# Changing a nanobody against an HPt domain

The starting design is a 113-residue nanobody with no reliably predicted position on its target, an HPt domain-containing protein from Gammaproteobacteria. All structures and binding effects described here come from computational prediction, not from experiments.

Target: MNAVMKVIDKDLALQRAGGNAQLAAELFTMLLRELPQQRAGIEAALAAGDYPALQHLVHKLNGSATYCGVPALKAAADSLESALKRGETGVAVSGVATIVEEIERVLRQAA

Starting nanobody: QVQLVESGGGLVQPGRSLRLSCAASGYPVSLFEMAWYRQAPGKQRELVASIYRSGSTDYADSVKGRFTISRDNGKNTVYLQMNSLKPEDTAVYYCNVGGFSYWGQGTQVTVSS

In silico complex, binder last:
Amino acid sequence: MNAVMKVIDKDLALQRAGGNAQLAAELFTMLLRELPQQRAGIEAALAAGDYPALQHLVHKLNGSATYCGVPALKAAADSLESALKRGETGVAVSGVATIVEEIERVLRQAA
Amino acid sequence: QVQLVESGGGLVQPGRSLRLSCAASGYPVSLFEMAWYRQAPGKQRELVASIYRSGSTDYADSVKGRFTISRDNGKNTVYLQMNSLKPEDTAVYYCNVGGFSYWGQGTQVTVSS
């Protein structure tokens, strides 16, 4: 069951920035700048079967998504990271596909 | 604006110590996971140490027992105390906020006789 999650949640972003709207906007801008390269890196790690690299890259994305009010992307990253920590590499293809879709949703809505 | 300024690097002999500083502005360091990374010539950037919002810390195996990450919220600064330095610690050291790919200029640490 997947609860309805916002792609972009500005109230959550403000909360994570300690109530500082300018900081929240700056962090979101930083995330937007990174997402294309993070997507490419995650896809390349999956294609190479390099699960340690994939876990590292997903962890990094999970960390930065925490601060930016992107709950759907955060949930996707957290889910795959947790599975990879348990050694469940069988879900990597579907987990990456979900992450890529949520990245694209963020990029489209920010445009 | 969010800014990170690393300092405290230098040329030192093996076995000596250095203390790196990362002065942050534009945000309180206490809100974020903060980390030190390093990049040696021809190598990828690697995680060295992390300090979490809770104050808990993690270290790369290669530096455990020698390096200590800490923060001073009043000065909005994160530190890396590096003891028992080895030539393999030679690198540019960067601090990092929240896993973002935002990096300052870094500070060079060179450990050589």
């Amino acid at each position: 069951m997947n609860a309805v999650m916002k792609v972009i949640d500005k109230d959550l972003a403000l909360q994570r920035a300690g109530g500082n709207a300018q900081l929240a906007a700056e962090l979101f801008t930083m995330l937007l700048r990174e997402l294309p390269q993070q997507r490419a890196g995650i896809e390349a790690a999956l294609a190479a079967g390099d699960y340690p690299a994939l876990q590292h890259l997903v962890h990094k994305l999970n960390g930065s998504a925490t601060y930016c009010g992107v709950p759907a992307l955060k949930a996707a990253a957290d889910s795959l990271e947790s599975a990879l920590k348990r050694g469940e590499t069988g879900v990597a293809v579907s987990g990456v596909a979900t992450i890529v879709e949520e990245i694209e949703r963020v990029l489209r809505q920010a445009a | 604006q969010v800014q990170l300024v690393e300092s405290g690097g230098g040329l030192v002999q093996p076995g000596r110590s250095l203390r790196l500083s990362c002065a942050a502005s534009g945000y309180p360091v206490s809100l974020f996971e903060m980390a030190w990374y390093r990049q040696a010539p021809g190598k990828q950037r690697e995680l060295v140490a992390s300090i979490y919002r809770s104050g808990s810390t993690d270290y790369a195996d290669s530096v455990k027992g020698r390096f200590t990450i800490s923060r001073d919220n009043g000065k909005n600064t994160v530190y890396l105390q590096m003891n028992s330095l080895k030539p393999e610690d030679t690198a540019v050291y960067y601090c990092n906020v929240g896993g973002f790919s935002y990096w300052g200029q870094g500070t060079q640490v060179t450990v050589s006789s």

Residues are numbered sequentially along each chain, not by an antibody scheme. Each trial changes the template, meaning the best nanobody so far.

## Y27R/F32W/F100L

What comes of replacing three aromatic residues, two in CDR1 and one in CDR3? Predicted affinity decreases. Neither design settles into a dependable pose, so contacts cannot explain why, and the starting design remains the template.

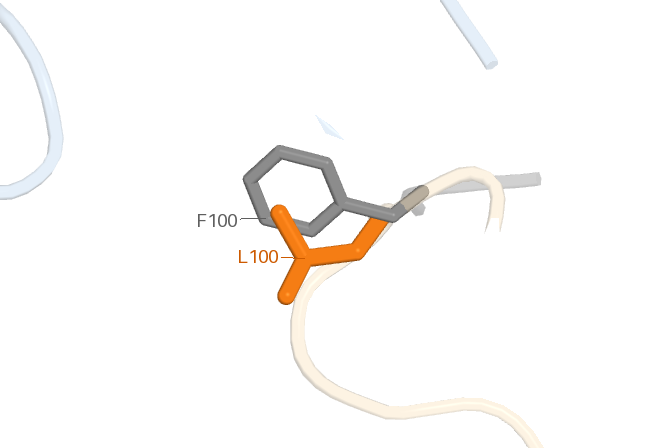
F100L in overlaid designs, with the old side chain gray and the new one orange; target residues, blue elsewhere, are too distant to draw. Here and below, any dashes link polar atoms that lie close in one sampled model; the text counts only contacts that most of the models share.

## G98S/F100E

How does CDR3 fare with an added hydroxyl and an acid in place of a ring? The variant is a poorer predicted binder. Its placement is still uncertain, leaving neither change individually accountable, and both are dropped.

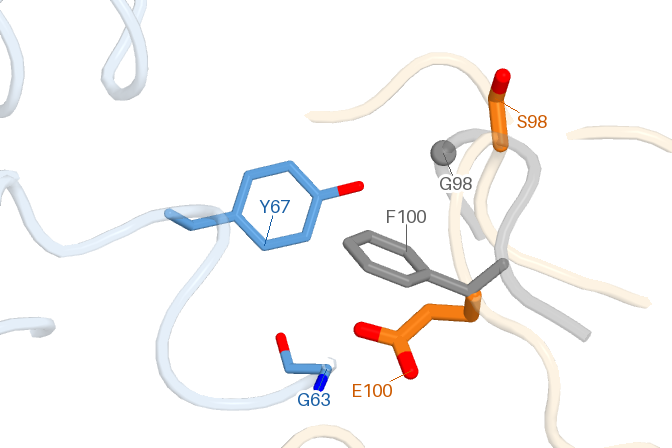
G98S/F100E in overlaid designs, with target Gly63 and Tyr67.

## Y102R

What does a positive charge at CDR3 position 102 do? Predicted affinity increases, and this becomes the template. A confident pose appears, with Arg102 forming a salt bridge to target Glu26 and lying against target Met30. Arginine's charged tip and long stem probably anchor the loop, despite the like charge of target Arg33 nearby.

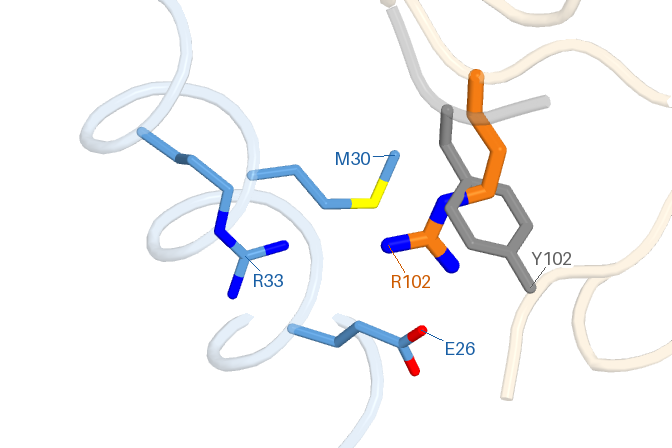
Y102R with target Glu26, Met30 and Arg33.

## G98A

What happens when CDR3's Gly98 gains a methyl group? The nanobody is expected to be a weaker binder, so glycine stays. Gly98 makes a backbone-to-backbone hydrogen bond with target Ser64, whereas the alanine variant cannot be placed reliably. In this template, the methyl may hinder that close approach.

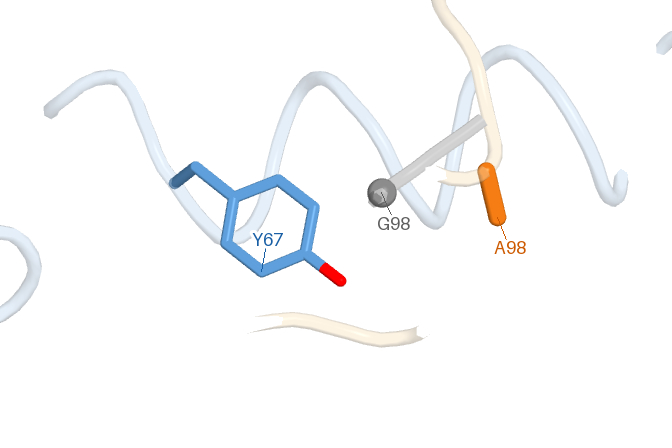
G98A with target Tyr67.

## G99S

Does serine at the next CDR3 position make a difference? Predicted affinity is essentially unchanged, and so is the template. Gly99 only grazes target Glu34, Lys60 and Ser64. Serine rests against target Gly63, a contact that apparently adds little.

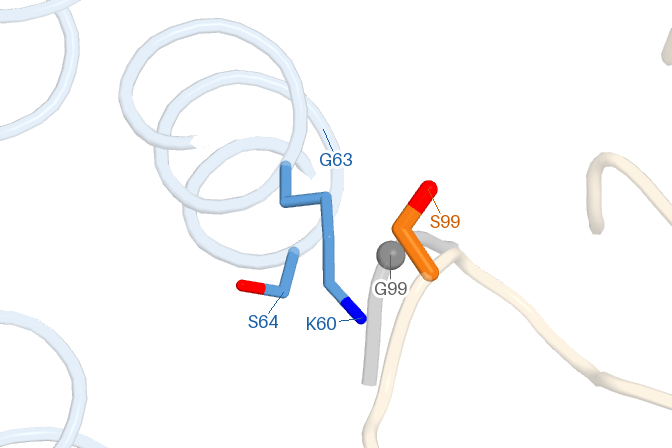
G99S with target Lys60, Gly63 and Ser64.

## R53P/G98A/G99S

What if both CDR3 changes accompany a proline in CDR2? The combination is a better predicted binder and becomes the template.

Arg53 sat near the like charge of target Arg16, while Pro53 lightly touches target Tyr67. Ala98 keeps the backbone bond to target Ser64 and also packs against Tyr67. Ser99 contacts target Lys60 and Gly63, with a backbone hydrogen bond to Lys60. Binder Leu31 loses contact with target Ala17. Relief of charge repulsion may help, but R53P is never tested alone, and the effect of Ala98 evidently depends on its company.

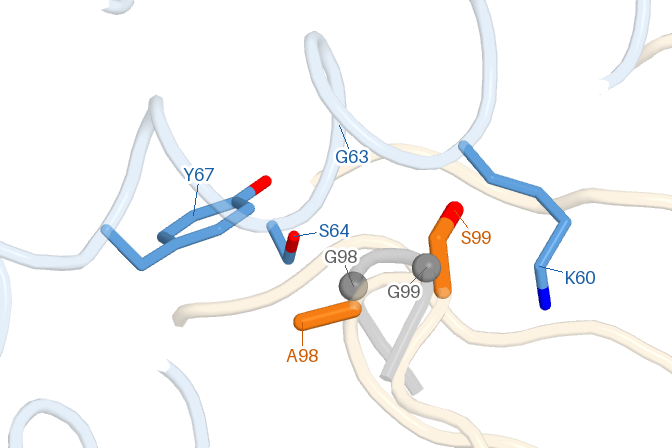
G98A and G99S with target Lys60, Gly63, Ser64 and Tyr67.

## E33I

How does isoleucine compare with glutamate at CDR1 position 33? Predicted affinity decreases sharply, so Glu33 stays. Its backbone hydrogen bond to target Tyr67 gives way to an uncertain pose. A backbone bond needs no particular side chain, so that contact alone does not explain the loss.

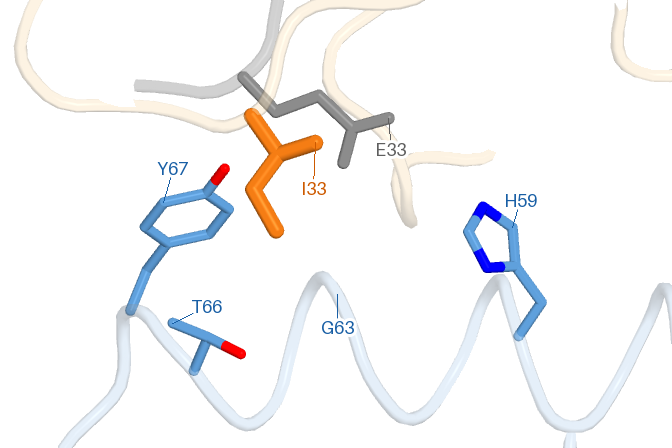
E33I with target His59, Gly63, Thr66 and Tyr67.

## F32L

What follows from shrinking CDR1's Phe32 to leucine? The result is expected to be a stronger binder and is carried forward.

Phe32 contacts target Leu23, Leu27 and Tyr67, and leucine retains only Tyr67. Binder Pro28 replaces binder Tyr27 against target Leu23. Binder Val2 loses its backbone bond to target Glu26, and binder Phe100 leaves target Leu27. These mostly lost contacts do not explain the gain, though a smaller side chain may let the loops seat more comfortably.

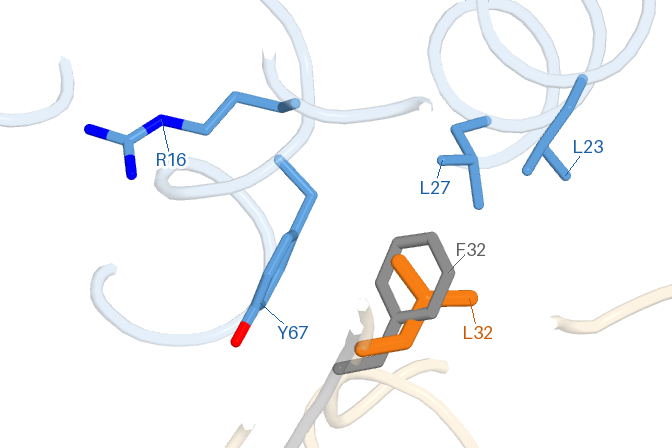
F32L with target Arg16, Leu23, Leu27 and Tyr67.

## P28T/S101K

What is the effect of threonine in CDR1 together with lysine in CDR3? This is a much poorer predicted binder, and neither change is kept. In the template, Pro28 lies against target Leu23, while Ser101 hydrogen-bonds to target Lys60 and, through the backbone, to target Glu34. The variant has no dependable placement. Lysine beside Lys60 could cause repulsion, but the changes are not separated.

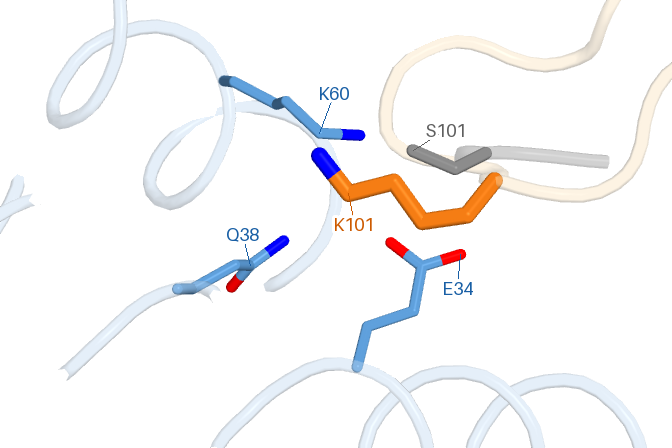
S101K in overlaid designs, with target Glu34, Gln38 and Lys60.

## F100M

How does methionine perform in place of CDR3's Phe100? Predicted affinity decreases steeply, and phenylalanine stays. The ring nestles against target Met30, Leu31, Glu34 and Ser64, while methionine leaves the pose unresolved. A broad, rigid ring probably fills this site better than a flexible chain.

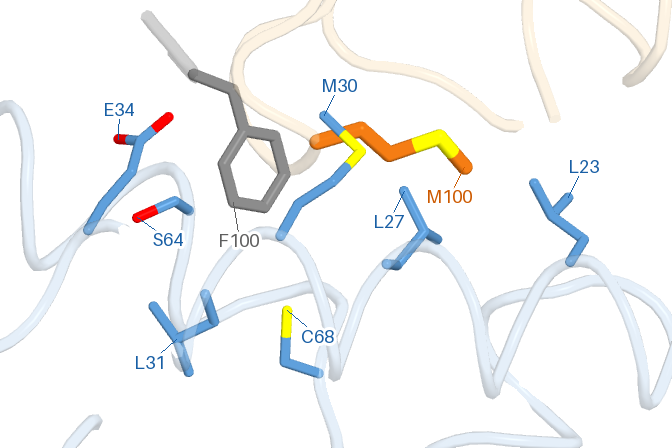
F100M in overlaid designs, with target residues including Met30, Leu31, Glu34 and Ser64.

## S101T

What does one extra methyl do at CDR3 position 101? The variant is expected to be a weaker binder and is set aside. Threonine keeps the backbone bond to target Glu34 and adds packing and another hydrogen bond there, but loses serine's bond to target Lys60. Linking both target residues seems more valuable than extra contact with one.

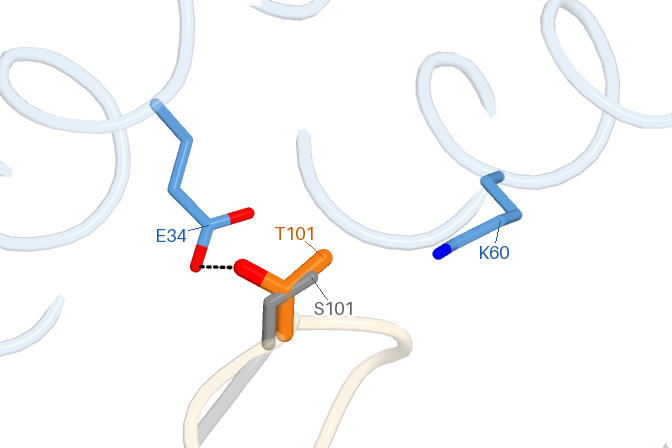
S101T with target Glu34 and Lys60.

## E33M/S99N

How do methionine in CDR1 and asparagine in CDR3 fare together? Predicted affinity decreases greatly, so the template stands. In it, Glu33 packs against and backbone-bonds to target Tyr67, while Ser99 engages target Lys60 and Gly63. The variant cannot be confidently positioned, and either change could be responsible.

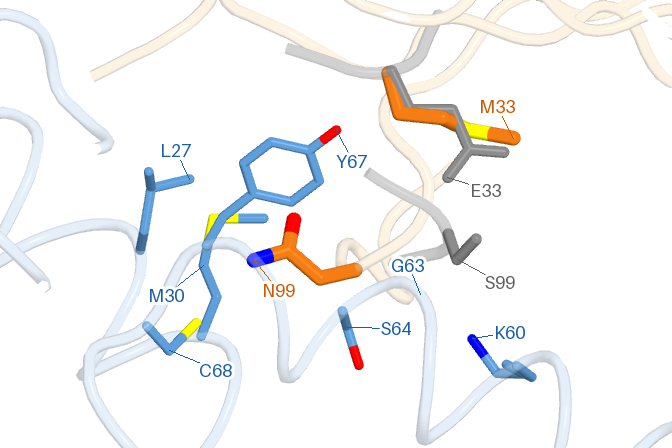
E33M/S99N in overlaid designs, with target residues including Lys60, Gly63 and Tyr67.

## G26A

Does a methyl at CDR1 position 26 matter? Predicted affinity stays about level, and the change is not adopted. Glycine and alanine both merely brush target Leu23. Binder Tyr27 regains contact with that leucine, without evident benefit.

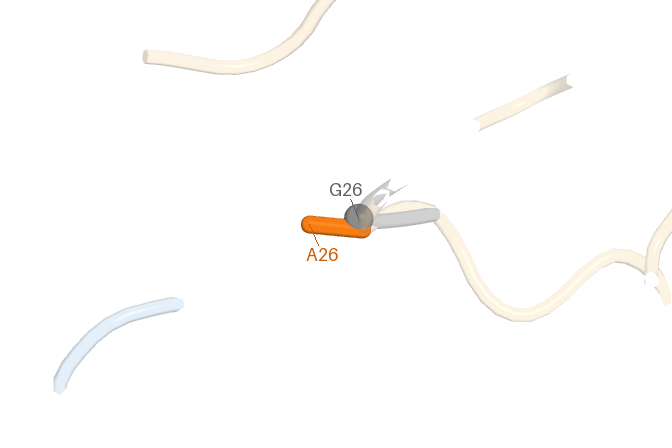
G26A, with no target residue near enough to draw.

## L32Y/E33M/S101V

What results from two CDR1 changes plus valine in CDR3? The nanobody is expected to be a far weaker binder, and all three are discarded. No reliable pose remains to replace the contacts of Leu32 and Glu33 with target Tyr67, or of Ser101 with target Glu34 and Lys60. Tyrosine adds bulk and valine lacks serine's hydroxyl, but their separate costs are unknown.

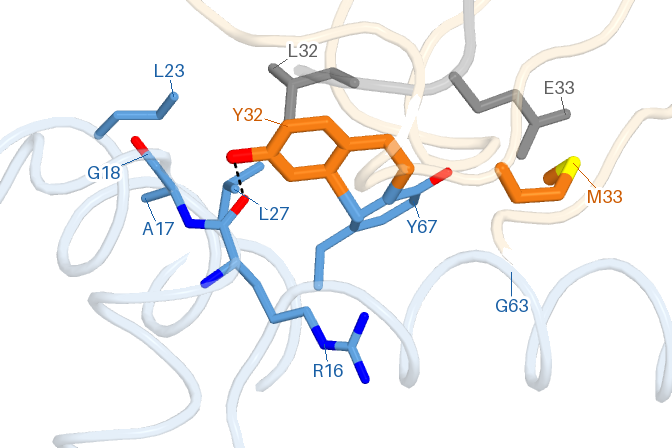
L32Y and E33M with target residues including Leu23, Leu27 and Tyr67.

## P28T/S99L

What happens when CDR1's Thr28 is paired with leucine at CDR3 position 99? Predicted affinity increases markedly, making this the template.

Thr28 only skims target Leu23, where proline packed. Leu99 keeps the backbone bond and packing with target Lys60, and trades target Gly63 for His59. Binder Ala98 gains another backbone hydrogen bond to target Ser64. Leucine plausibly covers the histidine ring and lysine stem better than serine, although this trial cannot divide the credit.

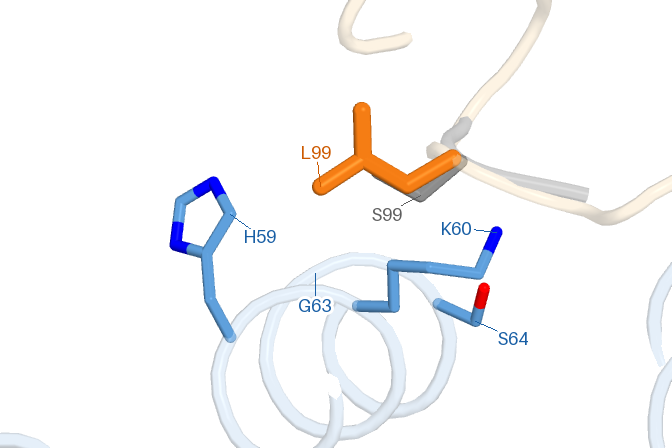
S99L with target His59, Lys60, Gly63 and Ser64.

## L99F/S101Y/R102K

How does CDR3 respond to two new rings and a different positive residue? It yields a far poorer predicted binder, which is not kept. The template's Leu99 meets target His59 and Lys60, its Ser101 links target Glu34 and Lys60, and its Arg102 pairs with target Glu26. The variant's pose is uncertain. Crowding or lysine's shorter reach might contribute, but no change is isolated.

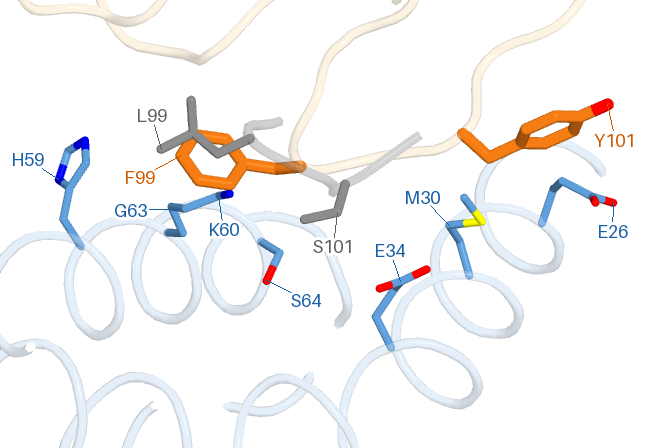
L99F and S101Y with target residues including Glu34, His59 and Lys60.

## L99T

What does threonine do in place of CDR3's Leu99? Predicted affinity decreases substantially, so leucine stays. Threonine contacts target Gly63 and Ser64 instead of His59 and Lys60. Binder Ala98 loses both hydrogen bonds to target Ser64, and binder Glu33 stops packing against target Tyr67. Leucine's longer nonpolar side chain therefore seems to support neighboring contacts as well as its own.

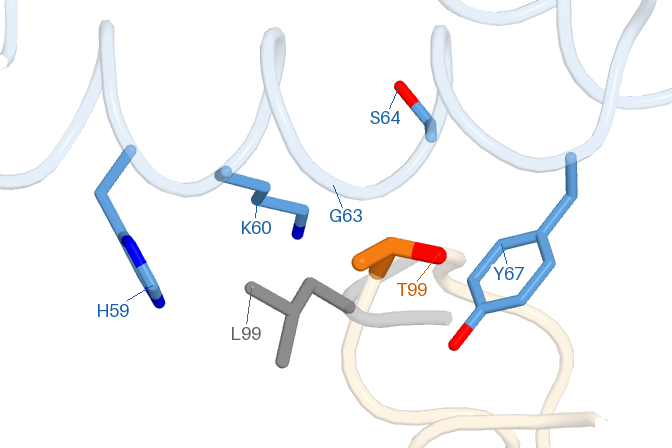
L99T with target His59, Lys60, Gly63, Ser64 and Tyr67.

## What this target wants from a binder

The best design carries P28T/F32L/R53P/G98A/G99L/Y102R. It has a confidently modelled interface and is a far better predicted binder than the start.

Final nanobody: QVQLVESGGGLVQPGRSLRLSCAASGYTVSLLEMAWYRQAPGKQRELVASIYPSGSTDYADSVKGRFTISRDNGKNTVYLQMNSLKPEDTAVYYCNVALFSRWGQGTQVTVSS

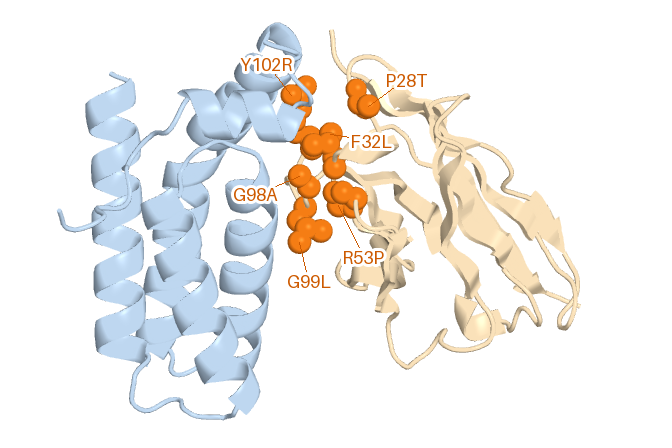
The final complex, with the target pale blue, the binder pale orange and side chains that differ from the start as orange spheres.

The predictions favor an interface carried by CDR3 against the target's helices. Small Ala98 bonds through its backbone to target Ser64, and nonpolar Leu99 covers target His59 and Lys60. Aromatic Phe100 sits against target Met30 and Leu31, small polar Ser101 links target Glu34 and Lys60, and positive Arg102 pairs with target Glu26.

Binder Leu32, Glu33, Pro53 and Ala98 gather around target Tyr67, with leucine favored over phenylalanine at 32. At the edge, framework Gln1 and Val2 touch target Gln22 and Glu26, respectively.

The predictions disfavor isoleucine at binder position 33, threonine at 99 or 101, and methionine at 100. A positive charge near target Arg16 or Lys60 may also be worth avoiding, though that evidence comes only from combined changes.